# Reshaping a minibinder against a TonB C-terminal domain-containing protein

The target, a TonB C-terminal domain-containing protein from Sphingobacteriales: MKPYLALLIAFLLSGSVYAQTQLEPFKKNIQRMLVYPAFLRQTCTPAFTNMLIDIDGKGKVVDVKISDSAPDLLREEFNKIKGSFKLELLNEFITAKKLKDCGIIIPLFWVYGNDYCVNAVEETWITNNYFAFDSNMYTKLTFNAQPIVTKLYKPVR

The starting 88-residue minibinder: MDIDDFDEDTLDELIDILEDEVDKMIKNGDDSGLESIKSQFKTILGLVDYFRNNSSGGKKALEYMMRIQKLQFKLILFESNFDSDDDD

Co-folded model of the target and the binder:
């Protein structure tokens, strides 16, 4: 039943693509609000993190965290401004996917163009801390969004 | 299609294939297959999400999510360091 399986996969992909576009307003809100710390730019420090949005049994957002893979200065900035995220932009997505008792994972990556800095990280450390939030592994089911990738540049003269 | 036709073994194999393709691309330093790999990644991400929604086994779904996120990290790291070598 290869043709039937191929058609089912195509159908599932259509639903996934639509769900990802429903997240774009919120992802743009995050990208605008979360300013990458200047000291991390000065030290050519990239970041490879996950944002967690924790959803209760009623479909309400009850927590917002960044993964333990975040540099400390970035975590501090995230925690300072996370109360300002426009969580209402998630309402259409949460309703459409009928999300309850689960998490939304949005990868957040800050990377440099090669001619500005080398994006060097300890890869095992990143992957070991990717799903840890405040030193606790997240164990509820998750919806994984496509990442927000922010390109960093050093100032031109 | 019933859920039994799309099972863990099928998803494992698809992820294994993508892992091998990503590792080969990184080893060769050749981005000619990058867009195909990105397309496969999007496909697998949707399949893992489907598996998560239709399985009571959250631990296995989480393991797939972690493998996929590791691949995504590798892809973004590769792309970020590769594309800047090209002059216009």
């Amino acid at each position: 039943m290869k043709p039937y399986l191929a058609l089912l996969i195509a159908f599932l992909l259509s639903g996934s693509v639509y769900a990802q576009t429903q997240l774009e307003p919120f992802k743009k809100n995050i990208q605008r609000m979360l300013v990458y710390p200047a000291f991390l730019r000065q030290t050519c420090t990239p970041a490879f993190t996950n944002m967690l949005i924790d959803i209760d049994g009623k479909g309400k957002v009850v927590d917002v965290k960044i993964s333990d893979s975040a540099p400390d200065l970035l975590r501090e900035e995230f925690n300072k401004i996370k109360g300002s995220f426009k969580l209402e932009l998630l309402n259409e997505f949460i309703t459409a996917k009928k999300l309850k008792d689960c998490g939304i994972i949005i990868p957040l990556f800050w990377v440099y163009g090669n001619d500005y800095c080398v994006n060097a990280v300890e890869e095992t450390w990143i992957t070991n801390n990717y799903f840890a939030f405040d030193s606790n592994m997240y164990t509820k089911l998750t919806f994984n969004a496509q990442p927000i990738v922010t390109k960093l540049y050093k100032p031109v003269r | 299609m019933d859920i039994d036709d799309f099972d863990e073994d099928t998803l494992d194999e698809l992820i294994d294939i993508l892992e091998d393709e990503v590792d080969k691309m990184i080893k060769n330093g050749d981005d000619s297959g990058l867009e195909s790999i990105k397309s496969q990644f999007k496909t697998i991400l949707g399949l893992v999400d489907y598996f998560r929604n239709n399985s009571s086994g959250g631990k296995k779904a989480l393991e797939y999510m972690m493998r996929i996120q590791k691949l995504q990290f590798k892809l973004i790291l590769f792309e970020s360091n590769f594309d800047s070598d090209d002059d216009d």

The site combined the target's strand residues Phe48 and Phe109 with its loop aromatics Tyr130 and Phe131, the stretch from Thr139 to Pro147, and a polar loop around Asn119. Binder helix 3 lay across this surface, while helix 2 reached target Phe143, Lys97 and Leu12.

All structures and binding effects described here were computed, not measured in a laboratory. Each mutant was built on and compared with the template, the best design up to that point.

## 1. M1F + Y50H

M1F + Y50H was expected to leave affinity about the same. At the binder's N-terminus, Phe1 met target Tyr4 instead of Leu8. In helix 2, the smaller His50 lost tyrosine's contact with target Leu12. Either these contacts mattered little or the changes offset each other. Neither was kept.

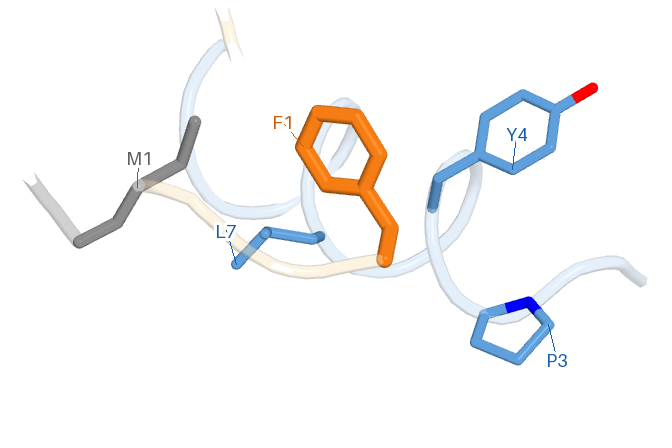
M1F near target Tyr4 and Leu7, with the old side chain (gray) overlaid on the new pose, the new one orange and target residues blue. These views use one predicted model apiece and draw its polar contacts as dashes; a bond that most other predictions lack is treated as absent in the text.

## 2. L62M + Q69N

Predicted affinity hardly moved with L62M + Q69N, so the template stayed. In helix 3, position 62 traded target Thr139 for Phe131. Asn69 still lay against target Tyr130 and Phe131, suggesting that a shorter amide could serve there.

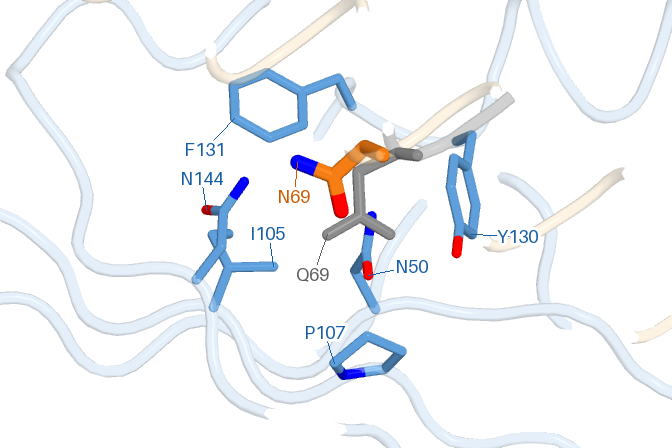
Q69N beside target Tyr130, Phe131 and Asn144.

## 3. Q69A + Q72A

Q69A + Q72A was expected to reduce affinity sharply and was discarded. These helix 3 glutamines had covered target Tyr130 and Phe131, and Phe109 and Pro147, respectively. The mutant could not be placed reliably, perhaps because trimming both to methyl groups removed too much contact surface.

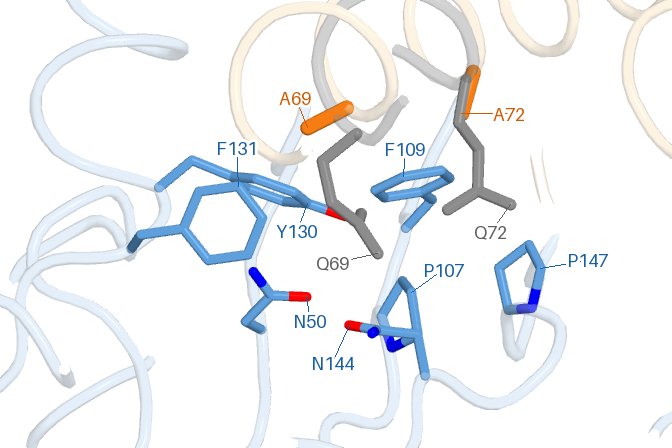
Q69A + Q72A with target Phe109, Tyr130, Phe131 and Pro147.

## 4. G58L + M65A

G58L + M65A was expected to enhance affinity greatly and became the template. In helix 3, Gly58 had only grazed target Leu141, whereas leucine laid a nonpolar side chain against both Leu141 and Lys140. Ala65 touched target Phe131 rather than Asn144, which now met binder Leu45 and Ile68. Filling one gap while removing bulk nearby may have seated the helices better, though neither replacement was tested alone.

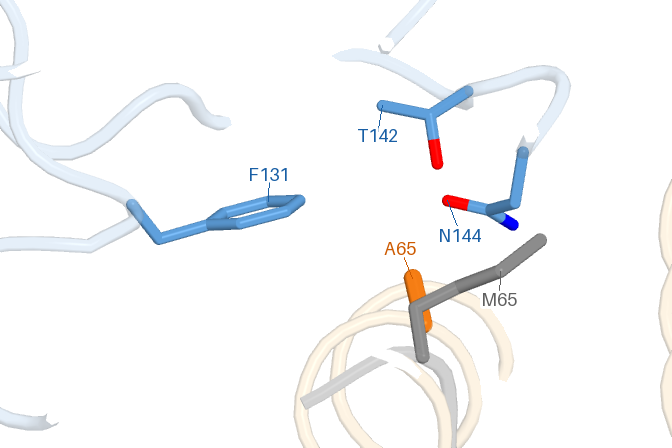
M65A near target Phe131, Thr142 and Asn144.

## 5. M1W + T43F

A large reduction in affinity was expected from M1W + T43F, which was dropped. The terminal Trp1 kept target Tyr4 but lost Lys2, and Phe43 in helix 2 met target Leu8 and Leu12 instead of Leu13. Binder Leu58 and Ile68 lost their contacts, so the added bulk may have shifted the binder.

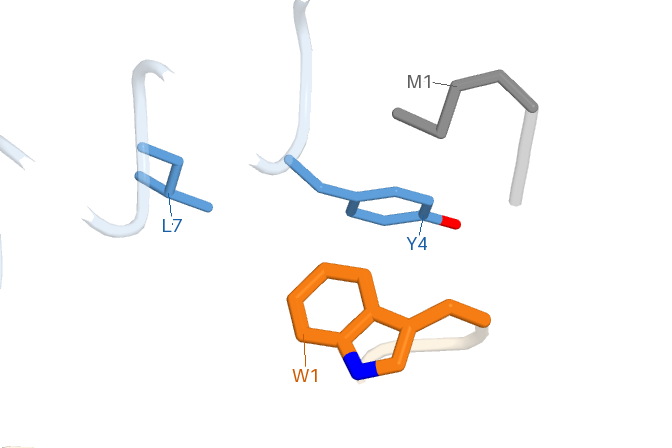
M1W near target Tyr4 and Leu7, with the old binder overlaid on the new pose.

## 6. M66H + I76P

M66H + I76P was expected to reduce affinity severely and was rejected. Met66 had touched target Phe131 and Met137, and Ile76 target Phe109, but the mutant gave no dependable binding arrangement. Proline lacks a backbone amide hydrogen and could have disrupted helix 3, while histidine may have suited its nonpolar neighbors poorly.

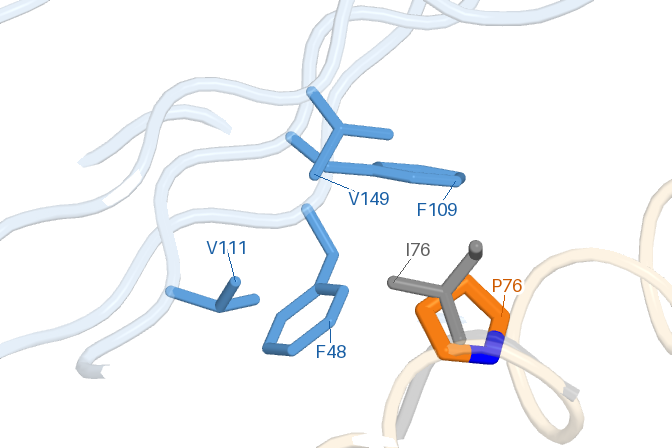
I76P overlaid on the earlier pose, near target Phe48, Phe109 and Val111.

## 7. D2Q + I68Q

With D2Q + I68Q, expected affinity fell steeply, and the template stood. Near the N-terminus, position 2 lost a marginal contact with target Lys2. Gln68 in helix 3 hydrogen-bonded to target Asn144, where isoleucine had simply rested, and binder Leu58 lost target Lys140. The new bond may not have repaid the cost of burying a polar group.

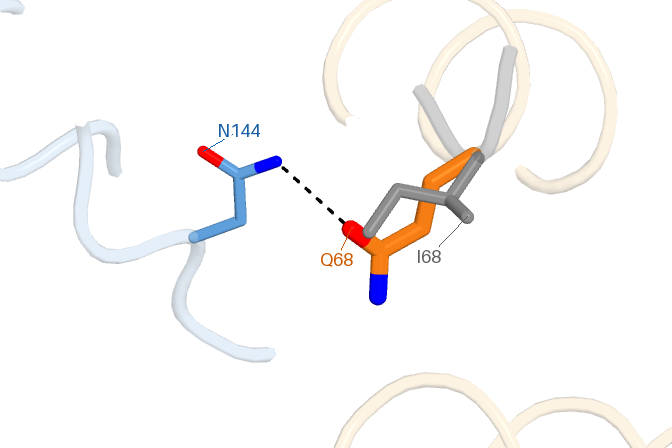
I68Q beside target Asn144.

## 8. M1F + S84T

M1F + S84T was expected to reduce affinity greatly and was set aside. Phe1 touched target Tyr4 and Leu8, giving up Lys2, and Thr84 in the binder's tail reached target Asn114. However, binder Leu58 came away from target Lys140 and Leu141. That loss may explain the result, although the contacts did not reveal its cause.

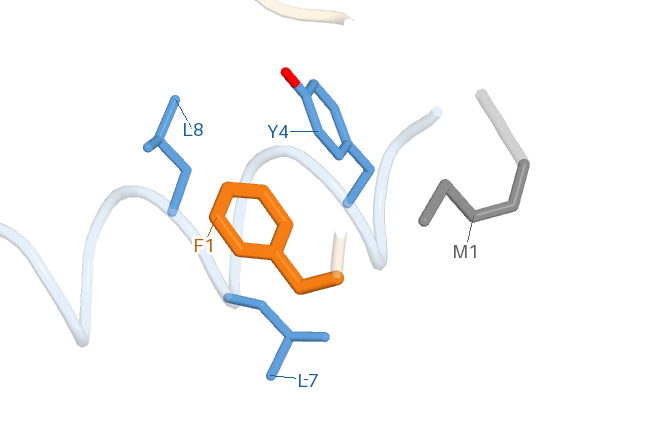
M1F near target Tyr4 and Leu8, with the old binder overlaid on the new pose.

## 9. D49N + S84K

Enhanced affinity was expected for D49N + S84K, and both replacements were carried forward. In helix 2, Asn49 gave up aspartate's salt bridge to target Lys97, kept Phe143, and hydrogen-bonded to the backbone and side chain of target Asn144. An amide can donate as well as accept hydrogen bonds, which plausibly suited this spot. Lys84 made no lasting contact, leaving its contribution unclear.

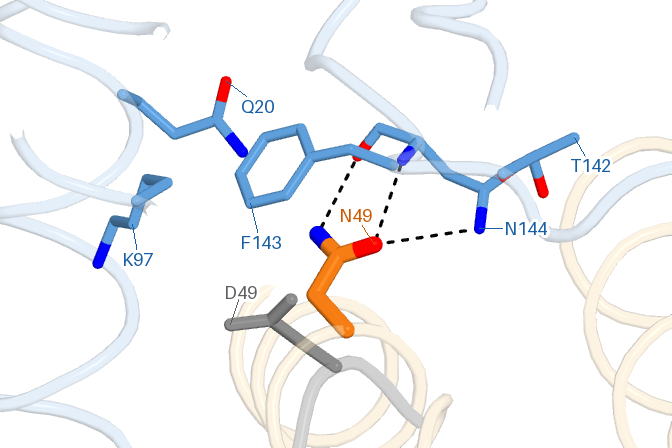
D49N among target Lys97, Phe143 and Asn144.

## 10. L77Y + D86Q

L77Y + D86Q left expected affinity essentially unchanged and was not adopted. Tyr77 in helix 3 retained leucine's contacts, added target Ala120, and hydrogen-bonded to the target backbone at Asn119 and Val121. In the tail, Gln86 removed a negative charge near target Asp115. The contacts did not explain why these apparent gains brought no benefit.

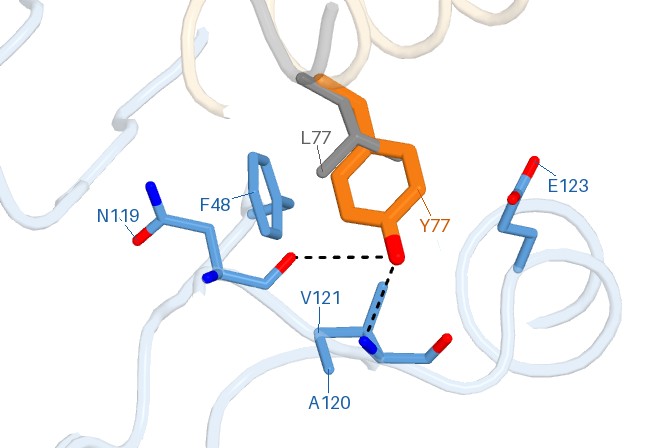
L77Y beside target Phe48, Asn119, Val121 and Glu123.

## 11. K42Q + L45W

K42Q + L45W, both in helix 2, was expected to reduce affinity substantially and was discarded. Position 42 stayed at the fringe. Trp45 kept target Asn144 but lost Gln146, while binder Asn49 fitted less closely against Asn144 and binder Gln72 left target Phe109. The indole was perhaps too large for this space.

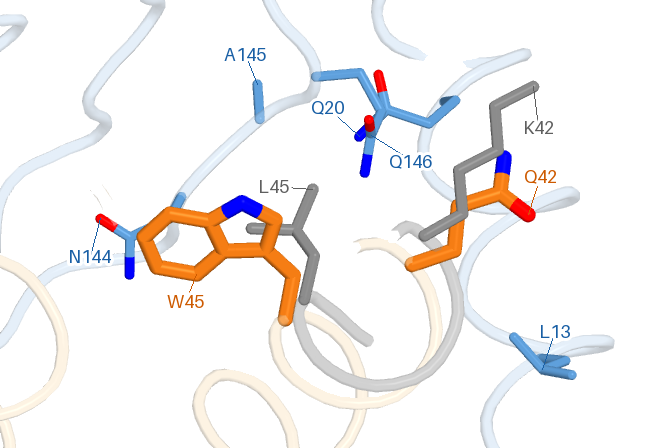
K42Q + L45W near target Leu13, Asn144 and Gln146.

## 12. Q72S + I76V

Q72S + I76V was expected to enhance affinity, making it the template. Ser72 only brushed target Phe109 and Pro147, which glutamine had covered, while Val76 kept target Phe109 and added Val149. Binder Thr43, Tyr50 and Ile68 regained contacts. Together, the smaller side chains may have let helix 3 settle against the target's strands.

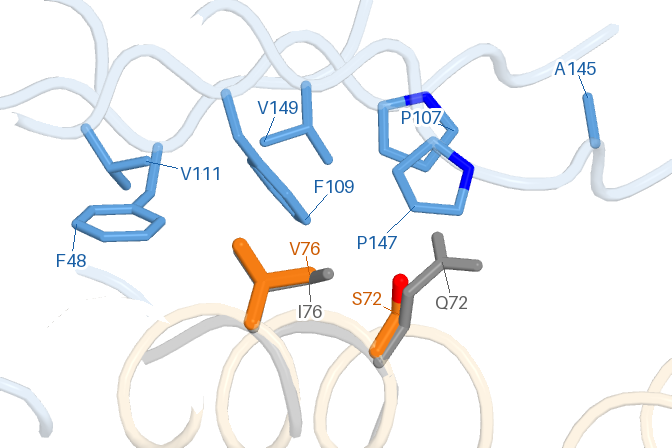
Q72S + I76V facing target Phe109, Pro147 and Val149.

## 13. N53H + L58K

No clear change in affinity was predicted for N53H + L58K, so the template remained. His53, in the loop before helix 3, met target Leu141 more fully. Lys58 lost target Lys140 but kept Leu141, suggesting that its aliphatic stem could partly stand in for leucine.

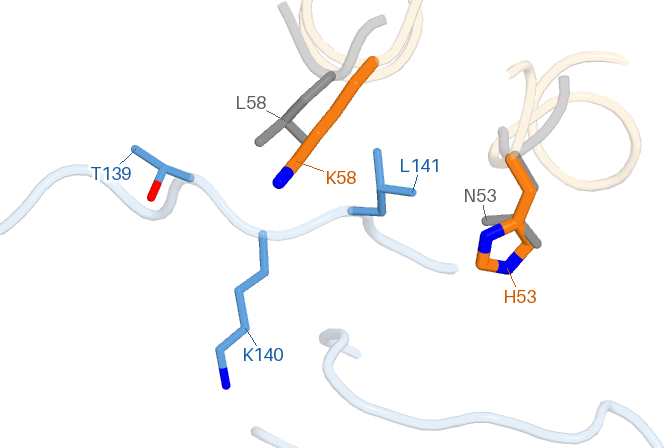
N53H + L58K near target Thr139, Lys140 and Leu141.

## 14. L45M + L77M

L45M + L77M was expected to reduce affinity and was not kept. Met45 in helix 2 added target Ala145, but Met77 in helix 3 lost target Glu123, and binder Phe73 lost target Thr127. Flexible methionines may have held the interface less firmly than branched leucines.

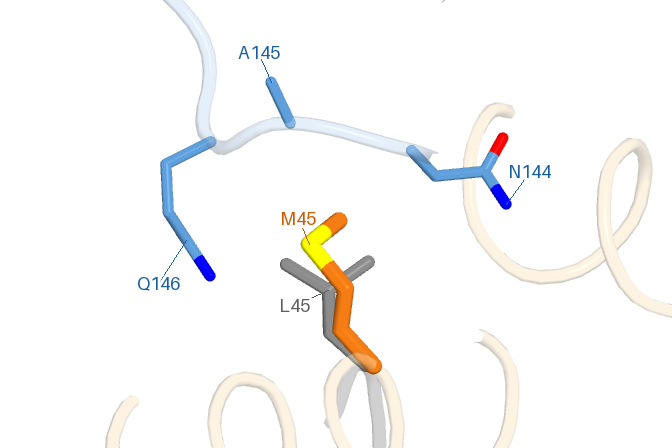
L45M alongside target Asn144, Ala145 and Gln146.

## 15. V76W + S80Q

Expected affinity was greatly reduced by V76W + S80Q, which was rejected. In helix 3, Val76 had fitted against target Phe109 and Val149, while Ser80 had touched target Val111 and hydrogen-bonded to Asn119. No convincing complex emerged, possibly because the larger side chains crowded this close approach.

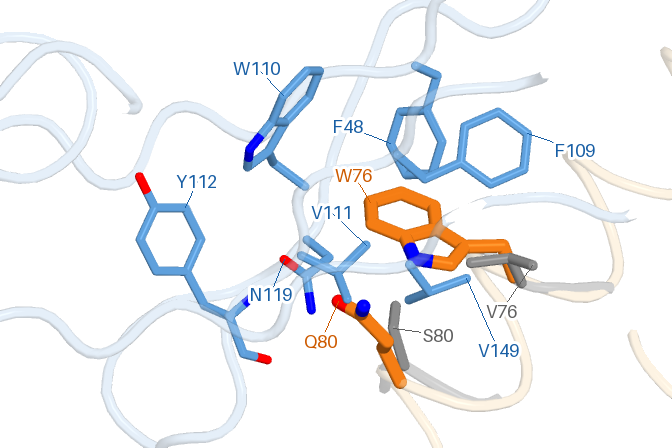
V76W + S80Q overlaid on the earlier pose, near target Phe109, Val111 and Asn119.

## 16. M66L + N81P

M66L + N81P was expected to reduce affinity sharply and was dropped. Leu66 preserved the contact with target Phe131. Pro81 lost asparagine's hydrogen bond to the backbone of target Asn119 and merely skimmed Asn114. Proline, which may also have distorted the end of helix 3, seemed the likelier cause but was not tested alone.

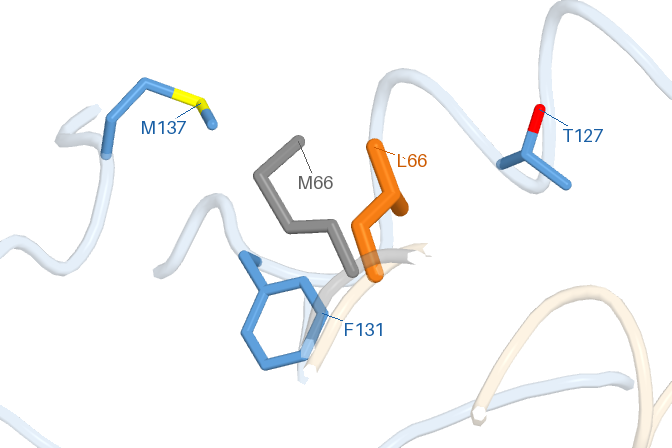
M66L near target Thr127, Phe131 and Met137.

## 17. N49L + F51V

A large loss of affinity was expected from N49L + F51V in helix 2, leaving the template unchanged. Leu49 retained target Phe143, but its nonpolar side chain could not hydrogen-bond to Asn144. Position 51 had no persistent target contact in either form, although shrinking it might have loosened the binder's fold.

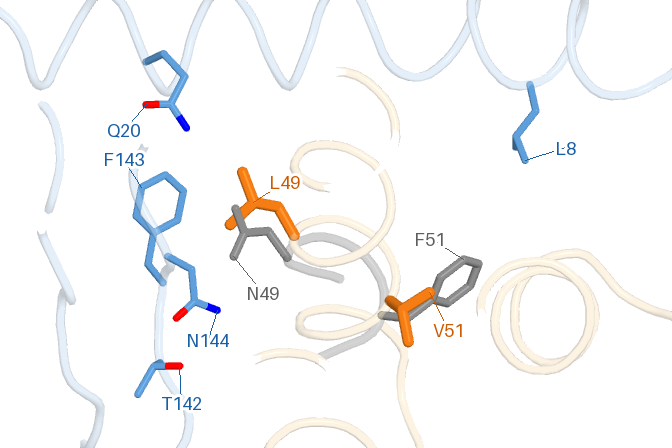
N49L + F51V with target Leu8, Phe143 and Asn144.

## What the predictions favored

The best design was mutant 12, carrying D49N + G58L + M65A + Q72S + I76V + S84K, with far higher predicted affinity than the start.

Its sequence: MDIDDFDEDTLDELIDILEDEVDKMIKNGDDSGLESIKSQFKTILGLVNYFRNNSSGLKKALEYAMRIQKLSFKLVLFESNFDKDDDD

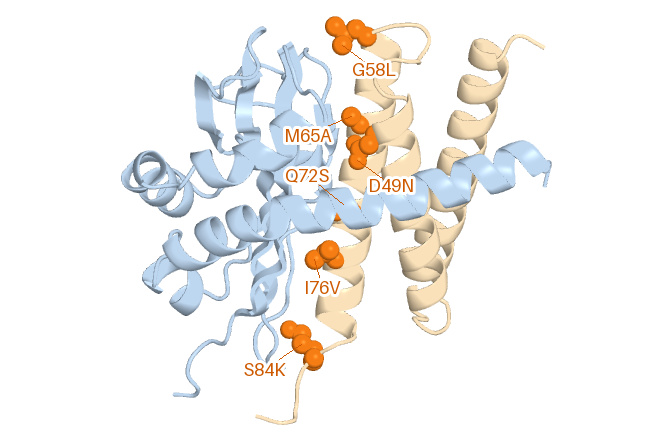
The final complex, with the target pale blue, the binder pale orange and the changed side chains as orange spheres.

The predictions favored a largely nonpolar face on helix 3. Binder Phe73, never varied, sat among target Phe48, Ile126 and Tyr130, with binder Leu77 and Val76 nearby. Position 58 appeared to need enough aliphatic length to reach target Leu141. Small residues suited positions 65 and 72, alongside an amide at 69 covering target Tyr130 and Phe131.

The favored polar contacts joined binder Asn49 to target Asn144, and binder Ser80 and Asn81 to target Asn119. Branched nonpolar residues at binder positions 45 and 68 flanked target Asn144. In the final tail, Asp83 paired with target Lys151, and Lys84 hydrogen-bonded to the target backbone.

Because replacements came in pairs, individual lessons remained inferences. The predictions disfavored mutants with proline in helix 3, large aromatics at 43, 45 or 76, alanines at both 69 and 72, glutamine at 68, or leucine at 49.